# Side-chain choices in a minibinder against a stress responsive A/B barrel protein

Target sequence: MIEHCVFIRFQDDVVPEKCLQLVQAFEDLQGQMDGLVSISAGHNTPFEAKSHGFEYGFIARFTSNKALLAYQADPRHQVLGAALVAHAQGGLDGIFVFDLAHS

Starting binder sequence: MSGKKQALEKVEELREIAKGMSPAMKSTVYSEAYNLEMVLAEEDEEDAKEMAESQVKKFSNTAAILKGPQKEMFEGLLEAAKLANKHLN

Predicted starting complex, target first:
Amino acid sequence: MIEHCVFIRFQDDVVPEKCLQLVQAFEDLQGQMDGLVSISAGHNTPFEAKSHGFEYGFIARFTSNKALLAYQADPRHQVLGAALVAHAQGGLDGIFVFDLAHS
Amino acid sequence: MSGKKQALEKVEELREIAKGMSPAMKSTVYSEAYNLEMVLAEEDEEDAKEMAESQVKKFSNTAAILKGPQKEMFEGLLEAAKLANKHLN
């Protein structure tokens, strides 16, 4: 089981409504790909102020590494990913990815 | 040298370059290098071929939307993916 955690530090001029829309668009991939168990998007609840500007994102759960790789290469994901890069601060510097493997 | 060995050597070269980049770029390159190693280690021949083709398309599309050093890094990843794809296909 893999939790694919993607958090974005958006450019300063991207308003909160747009930030949320960009990450929530990934929820439309739910139920569309083999091995994609769930996908949930949202925003940081800043209790500790340690997000380093990564205030929006999603967590996608996969059954295997192969399923995650296929998801990343899917044209529908690539369109959504390009939109994130275009609005992220510093391009890929504004995209944090953490892939948590667990039992 | 074989295409698999050439792809793996290119991946290692890119990992070394990424050590001098931002933490986000280092993490991204390490993840994408791992993905290519997974493609090259795939035992199902048809899956490996499809995965390699998909990586070439993914890196090509990603490089096209980037600028500067990030673009150059993904052009390097694309080269590695093409070597893997040539080996598998």

The target was a stress responsive A/B barrel domain protein from Pseudomonadota, or possibly one domain of it. The 89-residue binder lay across a helical face running from target Asn65 to Val85, and reached target Leu92 and Asp93 beside a strand. All the structures were computed, and every verdict on binding came from a prediction about the interface, with nothing measured.

Each candidate carried substitutions in the best binder so far, called the parent.

## The Leu92 and Asp93 patch and the helical face

The first candidate changed methionine 25 to phenylalanine in the binder's helix 2, where the methionine rested against target Leu92. Versus the parent, it was predicted to be a much stronger binder, and it became the new parent. Phe25 met the same leucine, while binder Ser22 settled against target Asp93 and the backbone of binder Lys58 gained a hydrogen bond to target Gln78. A rigid ring may have covered the leucine better than a flexible chain.

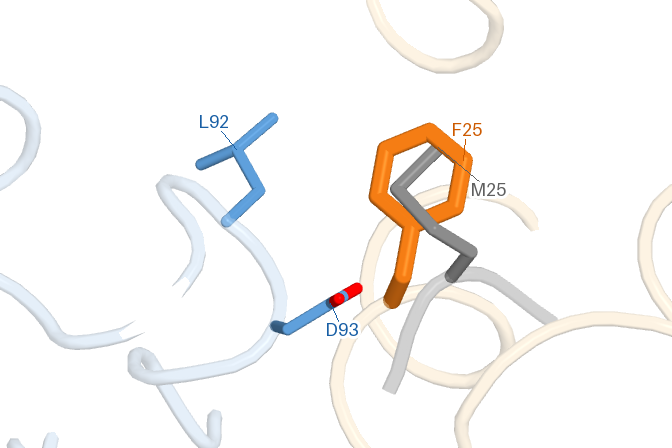
Methionine 25 to phenylalanine, with the old side chain in gray, the new one in orange, and target Leu92 and Asp93 in blue. Throughout, dashed lines are the polar contacts of just the one model drawn; the description keeps to bonds found in a majority of the models.

Next came alanine 24 to tryptophan with glutamate 42 to aspartate. Ala24, in helix 2, touched target Asp93, and Glu42, in a loop, formed a salt bridge with target Lys66. With both made, the binder was expected to grip far more loosely than the parent. It could not be placed reliably on the target, so crowding at 24 and a shorter reach at 42 both remained possible causes.

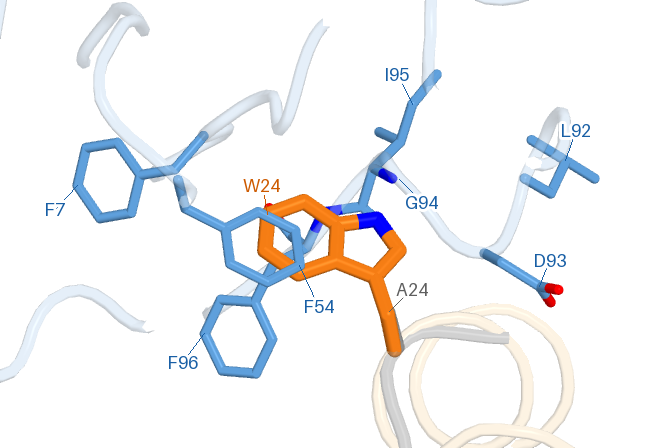
Alanine 24 to tryptophan, overlaid on the parent's pose near target Phe54, Asp93 and Phe96.

Serine 54 to aspartate altered a helix 3 residue that only grazed target Ala73. With it in the sequence, predicted affinity was lower. Asp54 made fuller contact with Ala73, and binder Asp47, Glu50 and Met51 gained contacts with target Lys66. However, the binder lost the Glu42 salt bridge and hydrogen bonds to target Gln72 and Gln78, a trade that apparently cost more than it returned.

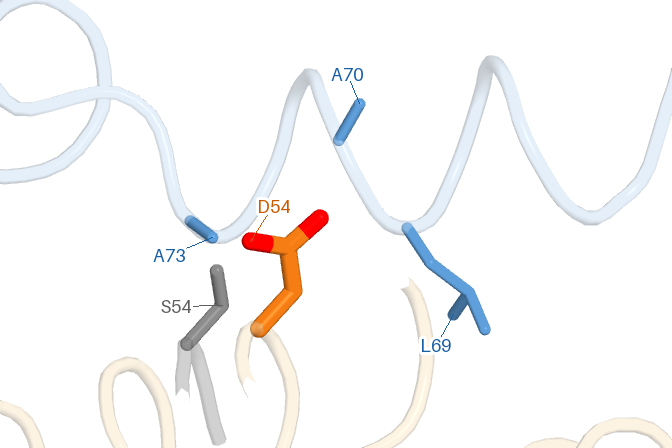
Serine 54 to aspartate beside target Leu69, Ala70 and Ala73.

Another candidate combined alanine 24 to phenylalanine with serine 27 to valine. Ala24 lay against target Asp93, and Ser27 hydrogen-bonded to the backbone of target Val97. For modelled binding, this was a large step backward, and no trustworthy arrangement of the complex emerged. Valine has no hydroxyl to offer a backbone, and the ring may have been too bulky, but this pair could not separate those effects.

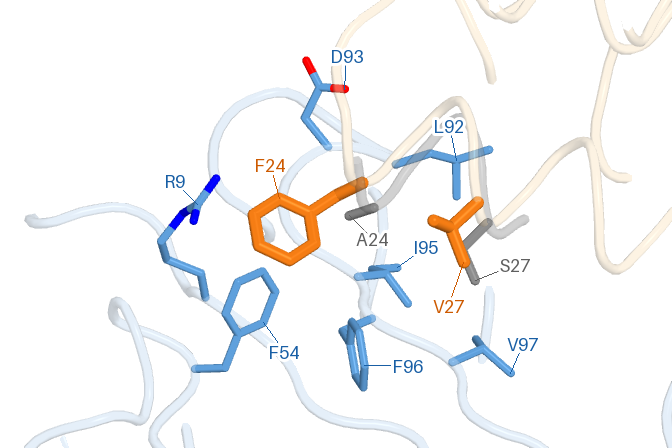
Alanine 24 to phenylalanine and serine 27 to valine, with target Phe54, Asp93, Phe96 and Val97.

## Around target Leu69 and Val85

Asparagine 35 to tyrosine replaced a helix 2 residue that touched target Leu69 and hydrogen-bonded to target Gln72. The substitution was predicted to strengthen the interaction, and it joined Phe25 in the parent. Tyr35 lay against target Leu68 and Leu69 and hydrogen-bonded to target Asp99. Tyrosine plausibly suited this spot because its ring could cover leucines while its hydroxyl reached a carboxylate. Elsewhere, binder Lys58 traded its bond to target Gln78 for one to Gln72, and binder Asp47 and Met51 closed on target Lys66 as the Glu42 salt bridge went.

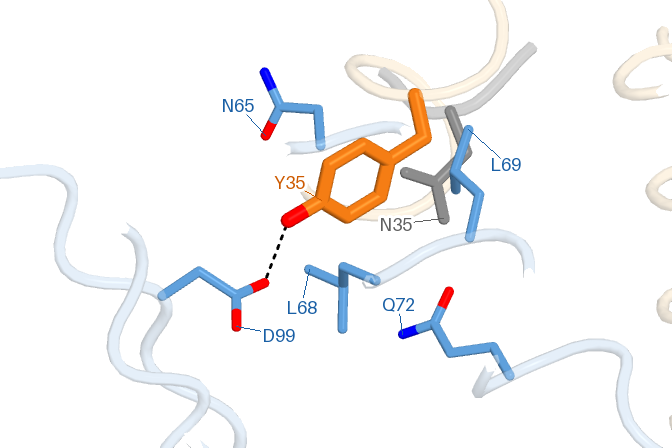
Asparagine 35 to tyrosine among target Leu68, Leu69, Gln72 and Asp99.

Aspartate 47 to serine and isoleucine 65 to valine came together, at opposite ends of helix 3. Asp47 had a salt bridge with target Lys66, and Ile65 sat on target Ala82 and Val85. Against the parent, this was computed to be a far weaker binder. Its position on the target was uncertain. Losing the charge, trimming the hydrophobic contact, or both could have been responsible.

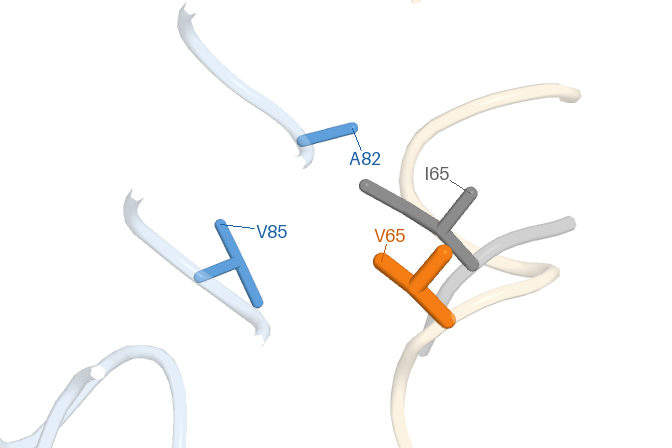
Isoleucine 65 to valine, with target Ala82 and Val85.

Isoleucine 65 to tryptophan then changed that same contact with target Ala82 and Val85 on its own. The predicted grip was much looser than the parent's. Trp65 kept both neighbours and also reached target Gln78 and Gly81, so lost contacts did not explain the result. Perhaps the broad ring fitted poorly against the helix even though it touched more of it.

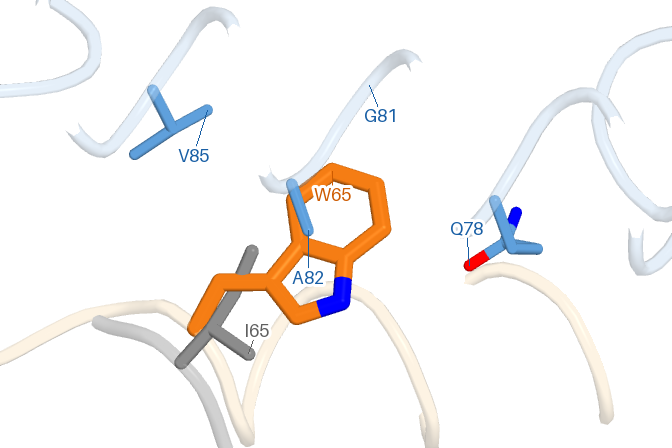
Isoleucine 65 to tryptophan against target Gln78, Gly81, Ala82 and Val85.

Glutamate 32 to aspartate shortened a helix 2 side chain that just brushed target Gln72. Computed affinity was essentially unchanged, and the parent was retained. Asp32 had no lasting contact with the target, suggesting that the original light touch had contributed little.

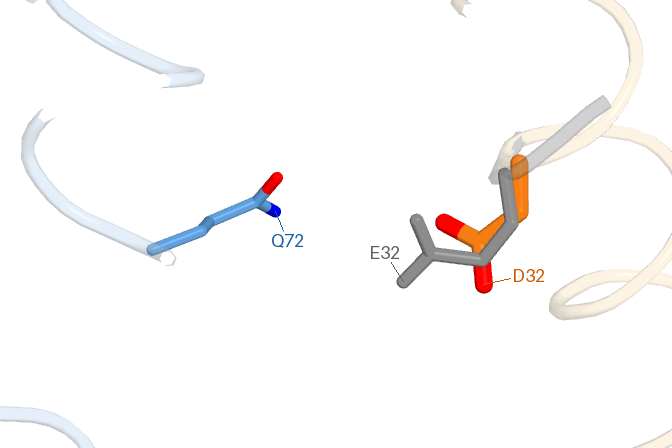
Glutamate 32 to aspartate near target Gln72.

Tyrosine 35 to alanine was paired with methionine 38 to alanine. The tyrosine engaged target Leu68, Leu69 and Asp99, and the methionine, a turn along helix 2, touched target Asn65. In predicted binding, the pair was a major setback. Ala35 only skimmed Leu69, and Ala38 only skimmed Asn65. Methyl groups were probably too short to fill the space, and the bond to Asp99 was gone, though neither substitution could be blamed alone.

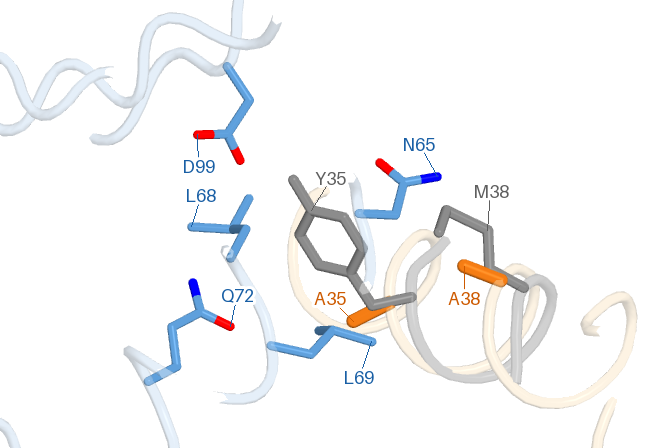
Tyrosine 35 and methionine 38 each changed to alanine, with target Asn65, Leu68, Leu69 and Asp99.

## From target Ala82 to Phe96

Isoleucine 65 to phenylalanine came with leucine 66 to asparagine. Ile65 covered target Ala82 and Val85, while Leu66, in the following binder loop, leaned on target Leu92. Together they greatly weakened the modelled interaction. Neither new residue kept steady contact with the target, and binder Gln70 lost its hydrogen bonds to target Leu92 and Asp93, although binder Tyr35 picked up target Gln72. A ring beside a newly polar residue may have dislodged this end of the interface.

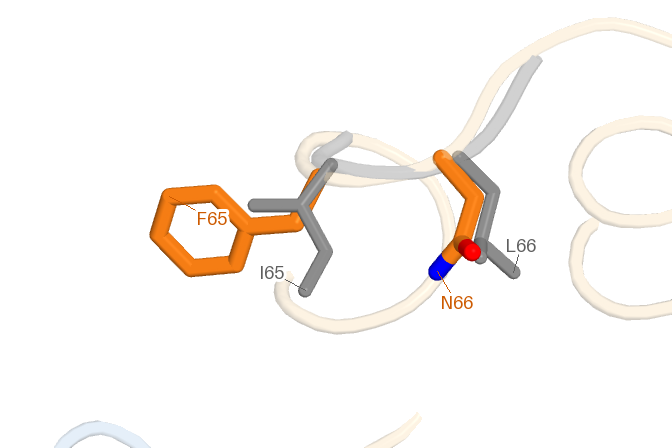
Isoleucine 65 to phenylalanine and leucine 66 to asparagine, with the parent overlaid on the new pose and no target residue near enough to draw.

Alanine 24 to phenylalanine was then tried alone. In this parent, Ala24 nestled among target Phe54, Asp93 and Phe96. The variant was predicted to be by far the weaker binder of the two. Phe24 touched both target rings, but neither it nor binder Ser22 rested against Asp93 any longer. Aromatic neighbours apparently did not mean there was room for another ring.

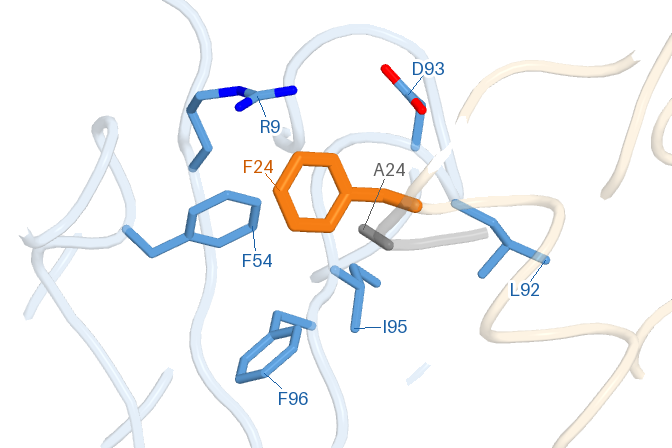
Alanine 24 to phenylalanine near target Phe54, Asp93 and Phe96.

The next candidate joined methionine 51 to glutamine with isoleucine 65 to phenylalanine, both in helix 3. Met51 lay against target Lys66 and Leu69, and Ile65 against target Ala82 and Val85. This binder was expected to hold the target much less tightly than the parent did. With no dependable model of the complex, its contacts offered no explanation, though the result was consistent with position 65 tolerating rings poorly.

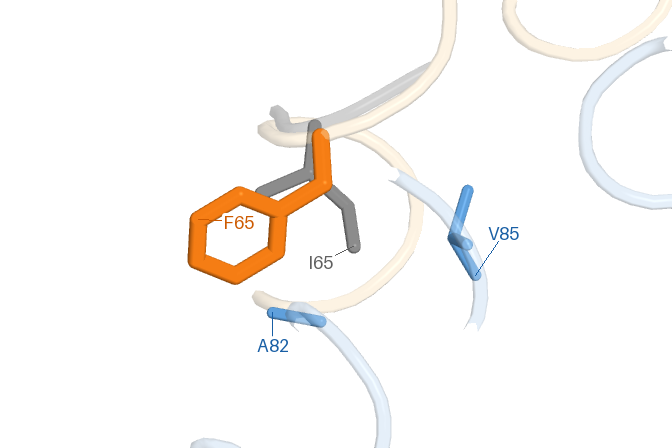
Isoleucine 65 to phenylalanine, with target Ala82 and Val85.

Alanine 24 to lysine put a long, positive side chain where the methyl had met target Phe54, Asp93 and Phe96. Predicted affinity fell sharply. Lys24 kept all those neighbours and added a hydrogen bond to the backbone of target Ile95, but binder Ser22 again stopped resting against Asp93. Since tryptophan, phenylalanine and lysine all fared badly here, size was the likeliest common problem, even with an opposite charge nearby.

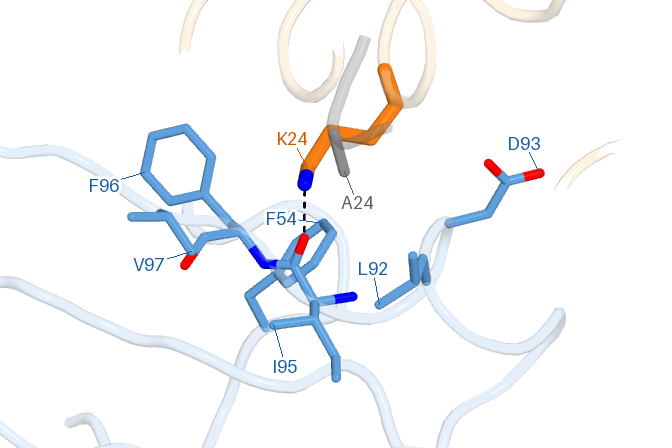
Alanine 24 to lysine among target Phe54, Asp93, Ile95 and Phe96.

## Around target Gln72

Glutamate 32 to tyrosine was combined with lysine 58 to arginine. Glu32 lightly touched target Gln72, while Lys58, in helix 3, lay along that glutamine and hydrogen-bonded to it. In computed binding, this was a long step back from the parent. Arg58 preserved both interactions, and Tyr32 found no stable partner. Contacts elsewhere shifted in both directions and did not account for so large a drop.

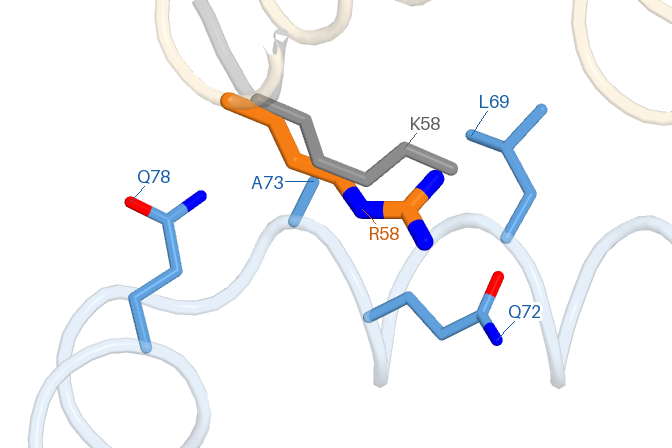
Lysine 58 to arginine beside target Leu69, Gln72, Ala73 and Gln78.

Glutamate 32 to threonine came with tyrosine 35 to isoleucine, altering the faint contact with target Gln72 and the ring that spanned target Leu68, Leu69 and Asp99. The pair was predicted to weaken the interaction severely, and the binder's placement was unreliable. Isoleucine lacks tyrosine's reach and hydroxyl, which made it the likelier culprit, but threonine was never tested alone.

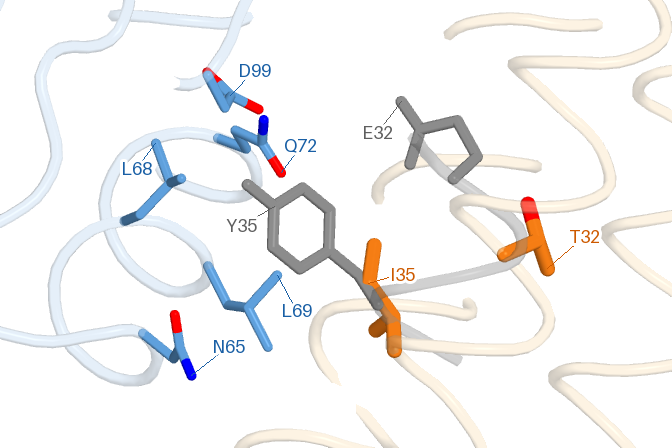
Tyrosine 35 to isoleucine and glutamate 32 to threonine, with target Leu68, Leu69, Gln72 and Asp99.

Aspartate 47 to tyrosine and lysine 58 to histidine replaced a salt-bridge partner of target Lys66 and a hydrogen-bond partner of target Gln72. Relative to the parent, this was modelled as a much weaker binder. Tyr47 still touched Lys66 and hydrogen-bonded to its backbone, while His58 touched Gln72 and bonded to target Gln78 instead. These neutral contacts may not have made up for the lost charge pair.

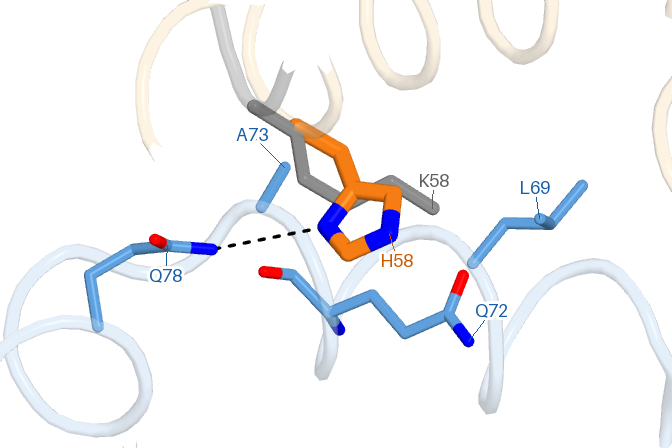
Lysine 58 to histidine near target Gln72, Ala73 and Gln78.

Lysine 57 to isoleucine and lysine 58 to tyrosine changed adjacent helix 3 residues. Lys57 had no consistent target contact, while Lys58 lay against target Gln72 and hydrogen-bonded to it. With both made, the binder was predicted to grip far more tightly than the parent, and both were kept. Ile57 reached target Ala73, and Tyr58 rested on Gln72, which now hydrogen-bonded to binder Glu32. Binder Glu50 and Met51 also gained contact with target Lys66 and Asn65, respectively. Replacing flexible charges with less polar surface probably suited this helix, though the credit belonged to the pair.

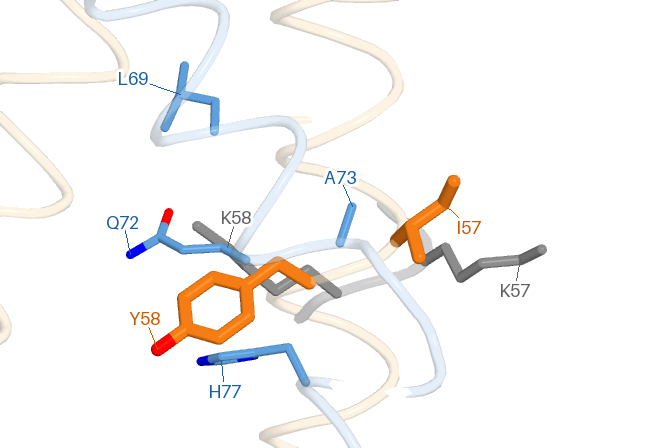
Lysine 57 to isoleucine and lysine 58 to tyrosine, with target Leu69, Gln72, Ala73 and His77.

## The interface as a whole

That candidate was the best overall. It carried Phe25, Tyr35, Ile57 and Tyr58, and was predicted to bind far better than the starting design, with a confidently modelled interface.

Final binder sequence: MSGKKQALEKVEELREIAKGMSPAFKSTVYSEAYYLEMVLAEEDEEDAKEMAESQVIYFSNTAAILKGPQKEMFEGLLEAAKLANKHLN

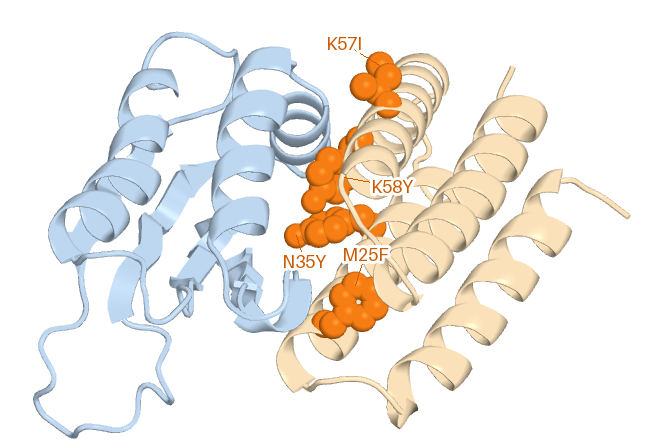
The final complex, with the target in pale blue, the binder in pale orange, and side chains that differ from the start as orange spheres.

The predictions favored hydrophobic cover for target Leu92, supplied by binder Phe25 alongside Leu66 and Phe74, with binder Ser22 and Gln70 hydrogen-bonding to target Asp93. At binder position 35 they favored tyrosine, which could span target Leu68 and Leu69 and reach Asp99. Along the binder's helix 3, they favored Ile57 and Tyr58 together over target Ala73 and Gln72, and isoleucine at 65 over target Ala82 and Val85. Keeping an acid at 47 opposite target Lys66 also looked sensible, although that position was only changed in pairs.

The predictions argued against bulky replacements for binder Ala24, rings at 65 and aspartate at 54. On the weaker evidence of paired substitutions, they also argued against shrinking Tyr35 or making Leu66 polar. Extra contacts were a poor guide by themselves, since Trp65 and Lys24 each added some while predicted binding fell steeply. A side chain apparently had to fit the available space before its chemistry could help.